# Reshaping a nanobody against a DUF503 protein

An aspartate near the end of a helix marks this site on a DUF503 domain-containing protein from an unclassified Acidobacteriota bacterium. Glutamates flank it, and a strand bearing hydrophobic side chains runs close by. The binder was a nanobody, numbered here sequentially along its chain, as is the target.

Target sequence: MLASGVIPGSQSLKEKRMVLKSVKDRVRNRFNVAVSELDYQDKWQKTLLGFVTLGPSSKHCGQTLDHIERMLDEDGRLLINRIKREELA

Starting nanobody: QVQLQESGGGLVQAGGSLRLSCAASGTTVSDYKYGWYRQAPGKQREWVAGITRSGLTGYADFVKGRFTISRDNAKNTVFLQMNSLKPEDTAVYYCNRREPGLPIDENPWGKGTQVTVSS

Predicted complex (target, then binder):
């Protein structure tokens, strides 16, 4: 799953990295998922996050990604503007 | 029960301005994140701007300071002020309330409001 968005409260790379670390740590602590920032590492307010999950079925993987999307949407520091999913059989 | 009504579109010459409105009913506008999206014929829908529950705003790169998202809690309305309009801004504009747990692409979209910018 690819999630792009902005961190509108961020005024430095340091502030953005703190927000993203918080997000990544929470996701890793709750789900069987690999997560990383894939682009815009040099932008103060822009990000592209990648998430990869593994599970016994496509349904289980989809449910994990749904929960991650909900967590991103509930975070008051983020504006997610695009979600893209891809299944690797 | 939640309804969003877009308005304020129209035909405008390049360099002109429009203010789009998104009137919300069945919900309190300050309790949710809102965004504006646009879709030109034959193109994918793209994010334009967003506003957080605390009122922080974010914009797509192509906006380049020309558009401003805002809200008026007394009117329960979200706005998009569009200045210095270009022909490439021609699209149907949609507002969207972010519903936690619904994918962005699965949110029901209204009819939108047409913006046409002539050269």
């Amino acid at each position: 799953m690819l999630a792009s968005g902005v961190i509108p409260g961020s005024q430095s790379l340091k502030e953005k990295r703190m927000v993203l670390k918080s997000v990544k740590d929470r996701v890793r602590n709750r789900f069987n998922v690999a997560v990383s920032e894939l682009d815009y590492q040099d932008k103060w307010q822009k990000t592209l996050l990648g998430f990869v999950t593994l599970g016994p079925s496509s349904k289980h993987c989809g449910q994990t990604l749904d929960h991650i999307e909900r967590m991103l949407d509930e975070d008051g520091r983020l504006l997610i503007n695009r979600i893209k999913r891809e299944e690797l059989a | 029960q939640v309804q969003l009504q877009e308005s304020g579109g129209g035909l405008v010459q390049a360099g002109g301005s429009l203010r789009l409105s998104c009137a919300a009913s069945g919900t309190t506008v300050s309790d949710y994140k809102y965004g504006w999206y646009r879709q030109a014929p034959g193109k994918q829908r793209e994010w334009v701007a967003g506003i957080t529950r605390s009122g922080l705003t974010g914009y797509a790169d192509f906006v380049k300071g020309r558009f401003t998202i805002s809200r008026d809690n007394a009117k329960n309305t979200v706005f998009l002020q569009m200045n210095s309009l270009k022909p490439e801004d021609t699209a149907v504009y949609y507002c969207n309330r972010r519903e936690p747990g619904l994918p962005i692409d699965e949110n029901p979209w209204g009819k939108g409001t047409q913006v046409t910018v002539s050269s």

Nothing was measured: the structures were predicted, and each effect on binding was a computational judgment of the modelled interface.

At the start, the nanobody's Lys33, in CDR1, hydrogen-bonded to the target backbone at Asp73, Asp75 and Leu78. CDR2 lay over the target's Pro8 and Leu79, while CDR3 reached the helix and the neighbouring strand. From the framework, Trp47 rested on the target's Val6 and Asn81, and Asp61 paired with its Lys46. Each round altered the parent sequence, meaning the best design up to that point.

## Round 1: Leu56His and Ile104Glu

The nanobody's Leu56, in CDR2, sat against the target's Pro8, and its Ile104, in CDR3, lay along the target strand from Ile80 to Ile83. The binder with Leu56His and Ile104Glu was predicted to underperform the parent sequence by a wide margin.

No reliable binding pose emerged. Both swaps made a hydrophobic contact polar, and the glutamate probably brought negative charge near the acidic helix, but their effects could not be separated.

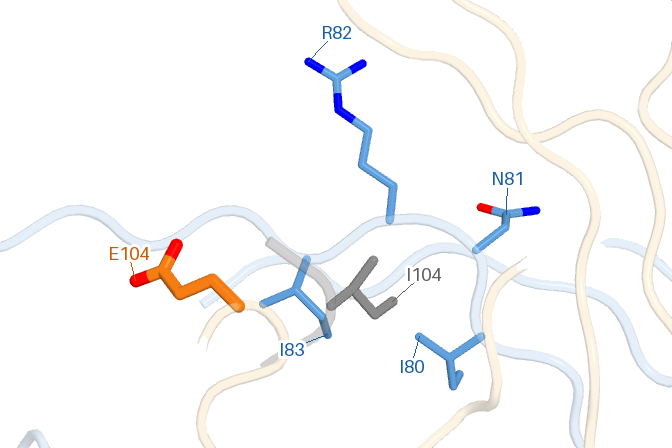
Ile104Glu overlaid on the parent's pose beside target residues Ile80 to Ile83, with the old side chain gray, the new one orange and the target's residues blue. Only one of the repeated predictions is pictured each time, with dashes for its possible hydrogen bonds; some don't hold up in repeat predictions, and the text doesn't count them.

## Round 2: Leu102Ile

Leu102, in CDR3, only grazed the target's Glu69 and Asp73. Leu102Ile was judged likely to benefit binding, and the variant became the parent sequence.

Isoleucine brushed the same residues just as lightly, so the contacts did not explain the gain. Branching closer to the backbone may have steadied the loop.

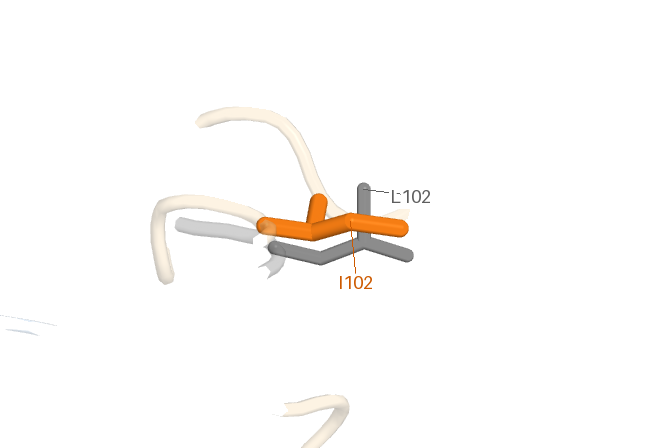
Leu102Ile, with no target residue near enough to be drawn.

## Round 3: Ile51Gly

Ile51, in CDR2, had only a glancing contact with the target's Leu79. Introducing Ile51Gly brought a decline in predicted binding.

Glycine kept that faint contact, but the nanobody's Pro100 no longer rested on the target's Glu74. Position 51 usually points into a nanobody's core, so removing its side chain may have loosened the support for the binding loops.

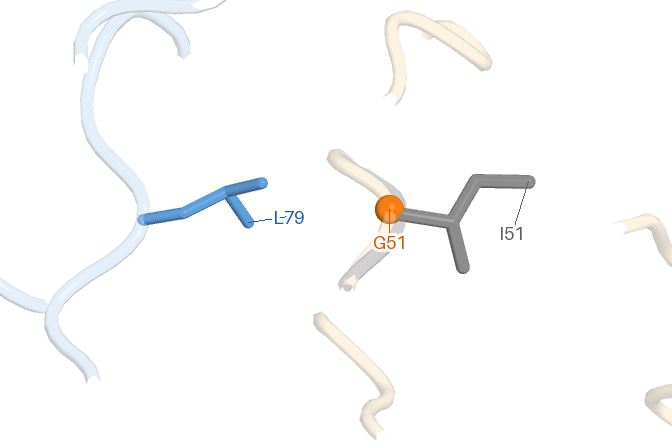
Ile51Gly and the target's Leu79.

## Round 4: Gly58Arg

Gly58, in CDR2, skimmed the target's Val6, Pro8 and Leu79. Carrying Gly58Arg, the modelled complex appeared far less stable than that of the parent sequence.

The nanobody could not be placed with confidence. Glycine probably let this hydrophobic patch approach the nanobody's backbone, leaving little room for a long, charged side chain.

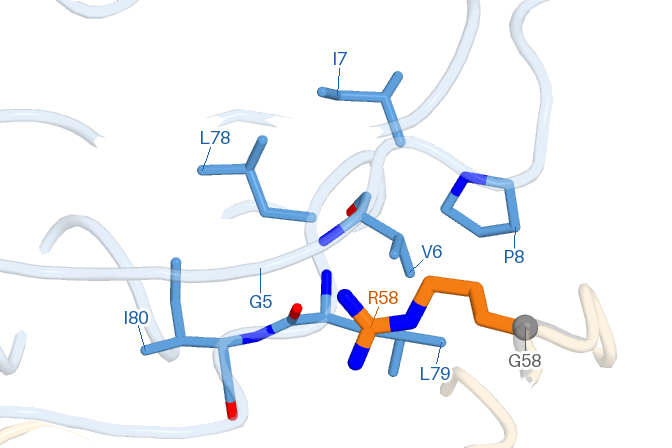
Gly58Arg superimposed on the parent's pose, with the target's Val6, Pro8, Leu79 and their neighbours.

## Round 5: Gly50Asp and Pro100Gln

Gly50, in CDR2, lay at the edge of contact with the target's Leu79, while Pro100, in CDR3, pressed against its Asp73 and Glu74. Together, Gly50Asp and Pro100Gln were predicted to be a major setback.

There was no trustworthy pose to inspect. A carboxylate beside a leucine could have been costly, as could the loss of proline's rigidity.

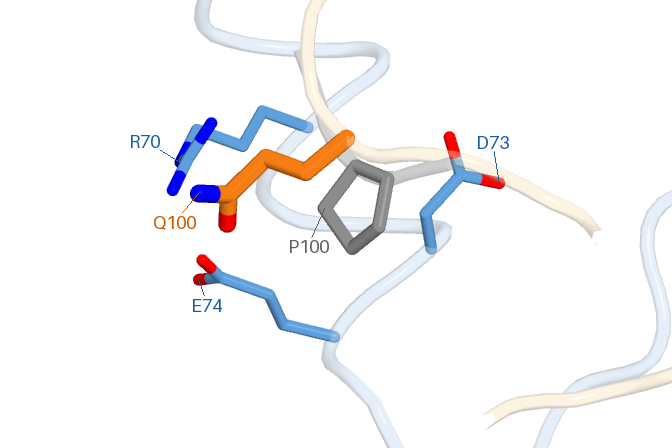
Pro100Gln laid onto the parent's pose near the target's Arg70, Asp73 and Glu74.

## Round 6: Arg98Asp and Pro103Asp

In CDR3, Arg98 formed salt bridges with the target's Glu69 and Asp73, and Pro103 lightly touched its Asp66 and Glu69. Against the target, the variant with Arg98Asp and Pro103Asp performed far worse than the parent sequence in the prediction.

It found no convincing pose. The pair removed a positive charge and set carboxylates opposite an acidic surface, making repulsion a plausible cause, though neither swap was isolated.

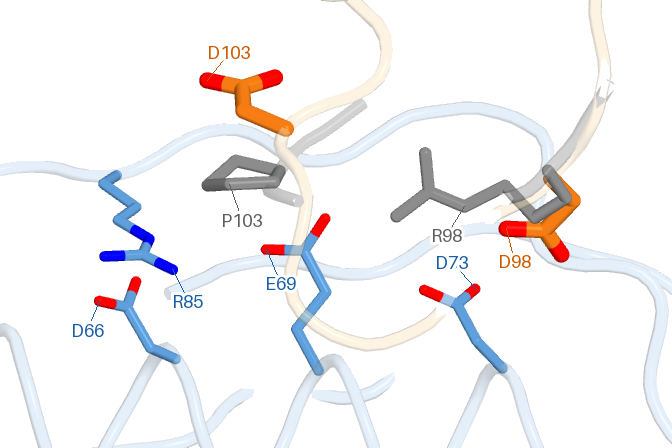
Arg98Asp and Pro103Asp overlaid on the parent's pose, with the target's Asp66, Glu69, Asp73 and Arg85.

## Round 7: Pro100Arg

Here Pro100, which leaned on the target's Asp73 and Glu74, was changed alone. The binder with Pro100Arg was expected to fall well short of the parent sequence.

Its placement was uncertain, even though arginine might seem a natural partner for these acids. Taken with round 5, this suggested that proline's compact ring and its restraint on the loop mattered more here than charge.

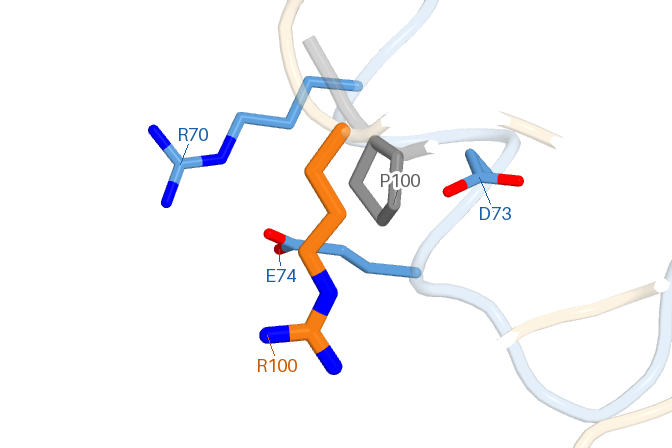
Pro100Arg with the target's Arg70, Asp73 and Glu74.

## Round 8: Ile51Met and Thr57Ser

In CDR2, Ile51 just reached the target's Leu79, and Thr57 grazed its Pro8 and Leu79. The combination of Ile51Met and Thr57Ser was predicted to favor binding, and both swaps were carried forward.

The new residues made the same marginal contacts, which left the gain unexplained. Methionine preserved the hydrophobic bulk that glycine had removed, and serine trimmed a methyl group, so CDR2 may have settled better. Neither swap could be credited alone.

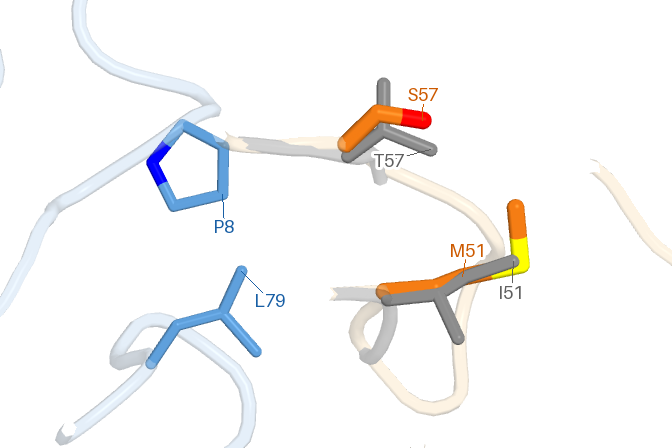
Thr57Ser and Ile51Met with the target's Pro8 and Leu79.

## Round 9: Ile104Arg

In the current parent sequence, Ile104 lay against the target's Ile80, Asn81 and Arg82. Introducing Ile104Arg gave a large improvement in predicted binding, and this variant became the new parent.

Arg104 formed salt bridges with the target's Glu69 and Asp73 while packing against its Ile80 and Ile83. The nanobody's Arg98 gave up its own bridge to Glu69 but kept Asp73. Arginine probably suited this boundary between strand and helix because its aliphatic stem could cover the isoleucines while its charged tip reached the acids. The glutamate of round 1 would have offered the opposite charge.

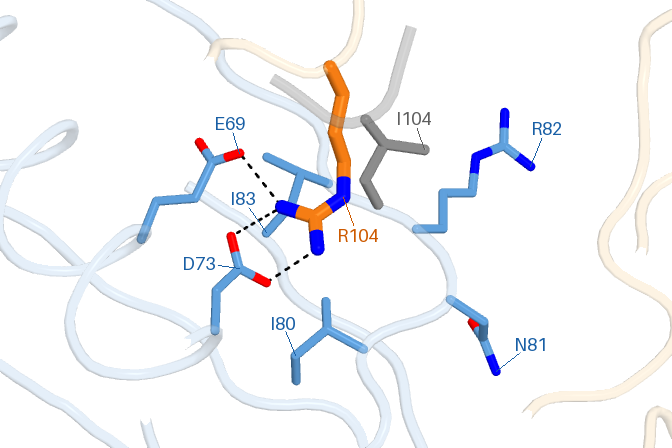
Ile104Arg with the target's Glu69, Asp73 and Ile80 to Ile83.

## Round 10: Gly50Glu and Arg98Tyr

Gly50 still skimmed the target's Leu79, and Arg98 lay against its Asp73 in a salt bridge. With Gly50Glu and Arg98Tyr, the computed complex appeared much less stable than the parent's.

No dependable pose was found. As in round 5, an acid at position 50 came with another swap, so its cost remained unknown. The lost positive charge at position 98 was an equally plausible cause.

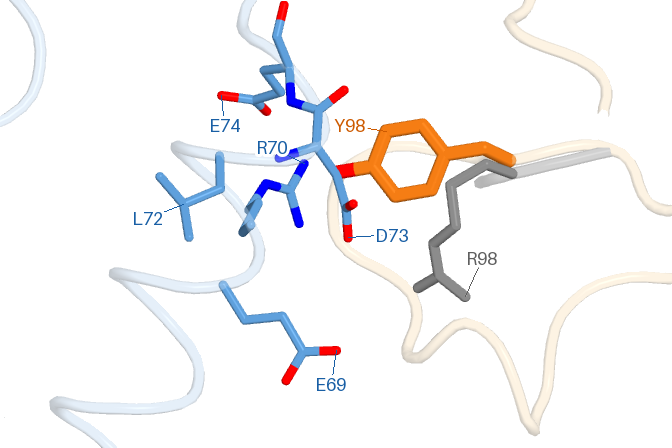
Arg98Tyr superimposed on the parent's pose, with the target's Glu69, Arg70, Leu72, Asp73 and Glu74.

## Round 11: Gly58Asn

Gly58 remained in light contact with the target's Val6, Pro8 and Leu79. Gly58Asn was, by prediction, a severe setback.

Again the nanobody had no well-defined placement. Asparagine is neutral and much smaller than arginine, so charge alone could not account for both results. Crowding, or polarity against a hydrophobic patch, fitted both.

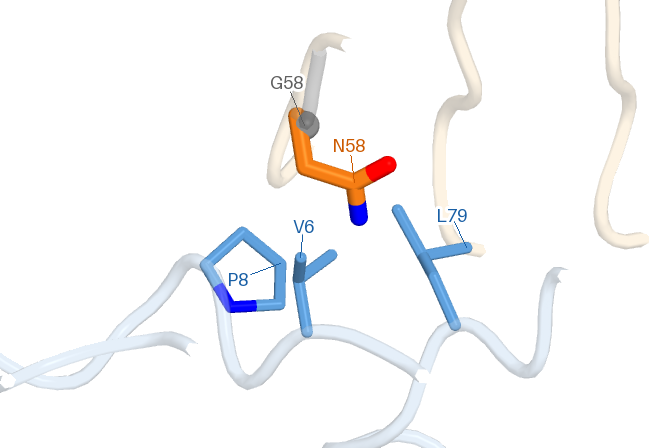
Gly58Asn laid onto the parent's pose beside the target's Val6, Pro8 and Leu79.

## Round 12: Leu56Asn

Leu56, which covered the target's Pro8, was now swapped by itself. The Leu56Asn variant was computed to perform far worse against the target than the parent sequence.

Asparagine still sat against Pro8, so the contact itself survived. Its chemistry probably made the difference, since an amide is a poorer partner than leucine for a nonpolar proline ring. The histidine of round 1 may have shared that weakness.

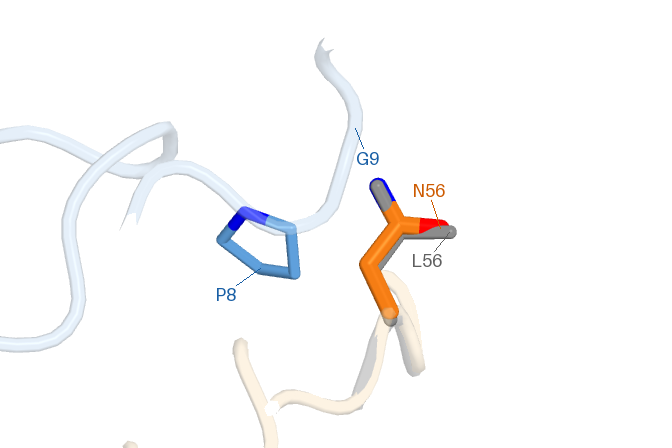
Leu56Asn with the target's Pro8 and Gly9.

## Round 13: Arg98His

Arg98 held the target's Asp73 through both close packing and a salt bridge. The binder with Arg98His was predicted to lag far behind the parent sequence.

Histidine lost Asp73 and merely brushed the target's Ile80. The nanobody's Pro100 also slipped off Asp73, and a new hydrogen bond from Arg104 to the backbone of Ile80 did not compensate. Like the aspartate and tyrosine tried earlier, histidine lacks arginine's long, reliably positive side chain, which this position apparently needed.

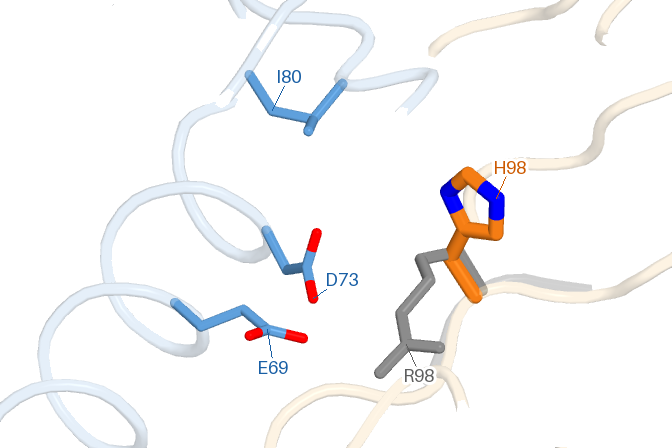
Arg98His with the target's Glu69, Asp73 and Ile80.

## Round 14: Gly58Trp and Gly101Arg

Gly58 bordered the target's Val6, Pro8 and Leu79, and Gly101, in CDR3, just reached its Arg70. Gly58Trp with Gly101Arg was judged likely to be highly detrimental to binding.

The prediction gave no credible pose. Tryptophan's bulk fitted the idea of crowding at position 58, but an arginine facing the target's Arg70 could also have contributed.

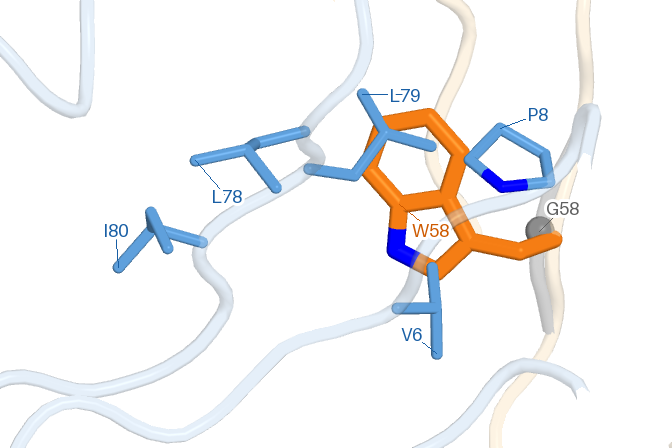
Gly58Trp overlaid on the parent's pose, with the target's Val6, Pro8, Leu78, Leu79 and Ile80.

## Round 15: Arg53Ile and Leu56Pro

In CDR2, Arg53 hydrogen-bonded to the backbone of the target's Glu74, and Leu56 rested on its Pro8. Introducing Arg53Ile and Leu56Pro produced a steep decline in predicted binding.

Ile53 made no lasting contact, whereas Pro56 lay against the target's Pro8 and Gly9. The nanobody's Lys33 lost a hydrogen bond to the backbone of Leu72, although Arg104 gained one to that of Ile80. The missing polar contacts may have mattered, or proline may have distorted the loop.

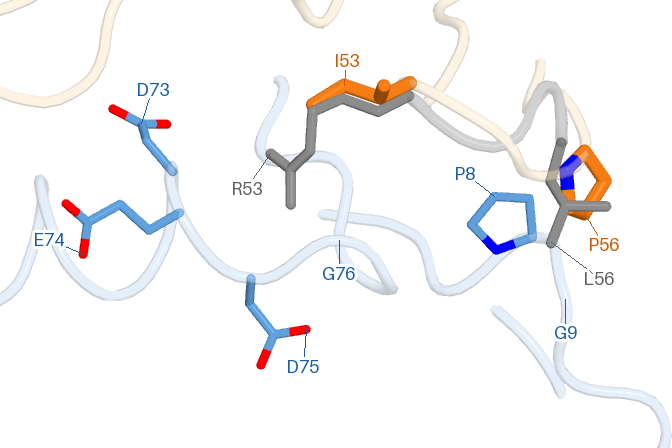
Leu56Pro and Arg53Ile with the target's Pro8, Gly9 and Asp73 to Gly76.

## Round 16: Ser57Tyr

Ser57, inherited from round 8, grazed the target's Pro8 and Leu79. Carrying Ser57Tyr, the predicted complex appeared less stable than that of the parent sequence.

Tyrosine touched the same residues no more firmly, so the contacts offered no explanation. A small side chain may simply have fitted this part of CDR2 more easily.

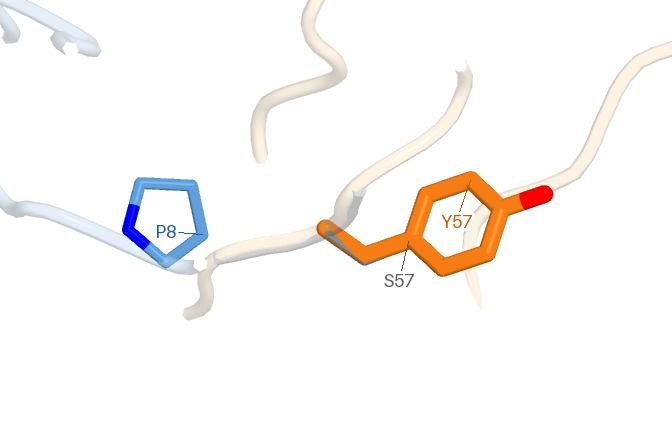
Ser57Tyr and the target's Pro8.

## What this target wants from a binder

The best design was the one from round 9, carrying Ile51Met, Thr57Ser, Leu102Ile and Ile104Arg. It was predicted to bind far better than the starting nanobody, with a confidently modelled interface.

Final nanobody: QVQLQESGGGLVQAGGSLRLSCAASGTTVSDYKYGWYRQAPGKQREWVAGMTRSGLSGYADFVKGRFTISRDNAKNTVFLQMNSLKPEDTAVYYCNRREPGIPRDENPWGKGTQVTVSS

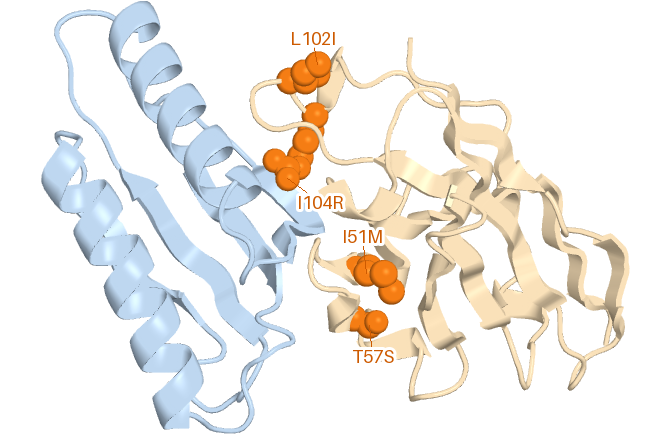
The final complex, with the target pale blue, the nanobody pale orange and the side chains that differ from the start shown as orange spheres.

The predictions favor long, positive side chains placed precisely against the target's acidic helix: Arg98 on Asp73, and Arg104 bridging to Glu69 and Asp73 while lying over Ile80 and Ile83. Nearby, they favor proline over arginine at position 100, and isoleucine over leucine at 102.

Opposite the target's Val6, Pro8 and Leu79, the modelled preference is for a close, largely nonpolar fit, with leucine at 56, glycine at 58, a small residue at 57 and hydrophobic support from 51. The nanobody's Lys33 and Arg53 supplied hydrogen bonds to the target backbone, and Trp47, Thr52 and Asp61 completed the interface, though none of these was tested alone.

The predictions argue against adding a side chain at 58, making 56 polar, removing the side chain at 51, or giving up Arg98 or Pro100. Acidic residues at 50, 103 and 104 also look unpromising, but they were only ever tried alongside other swaps.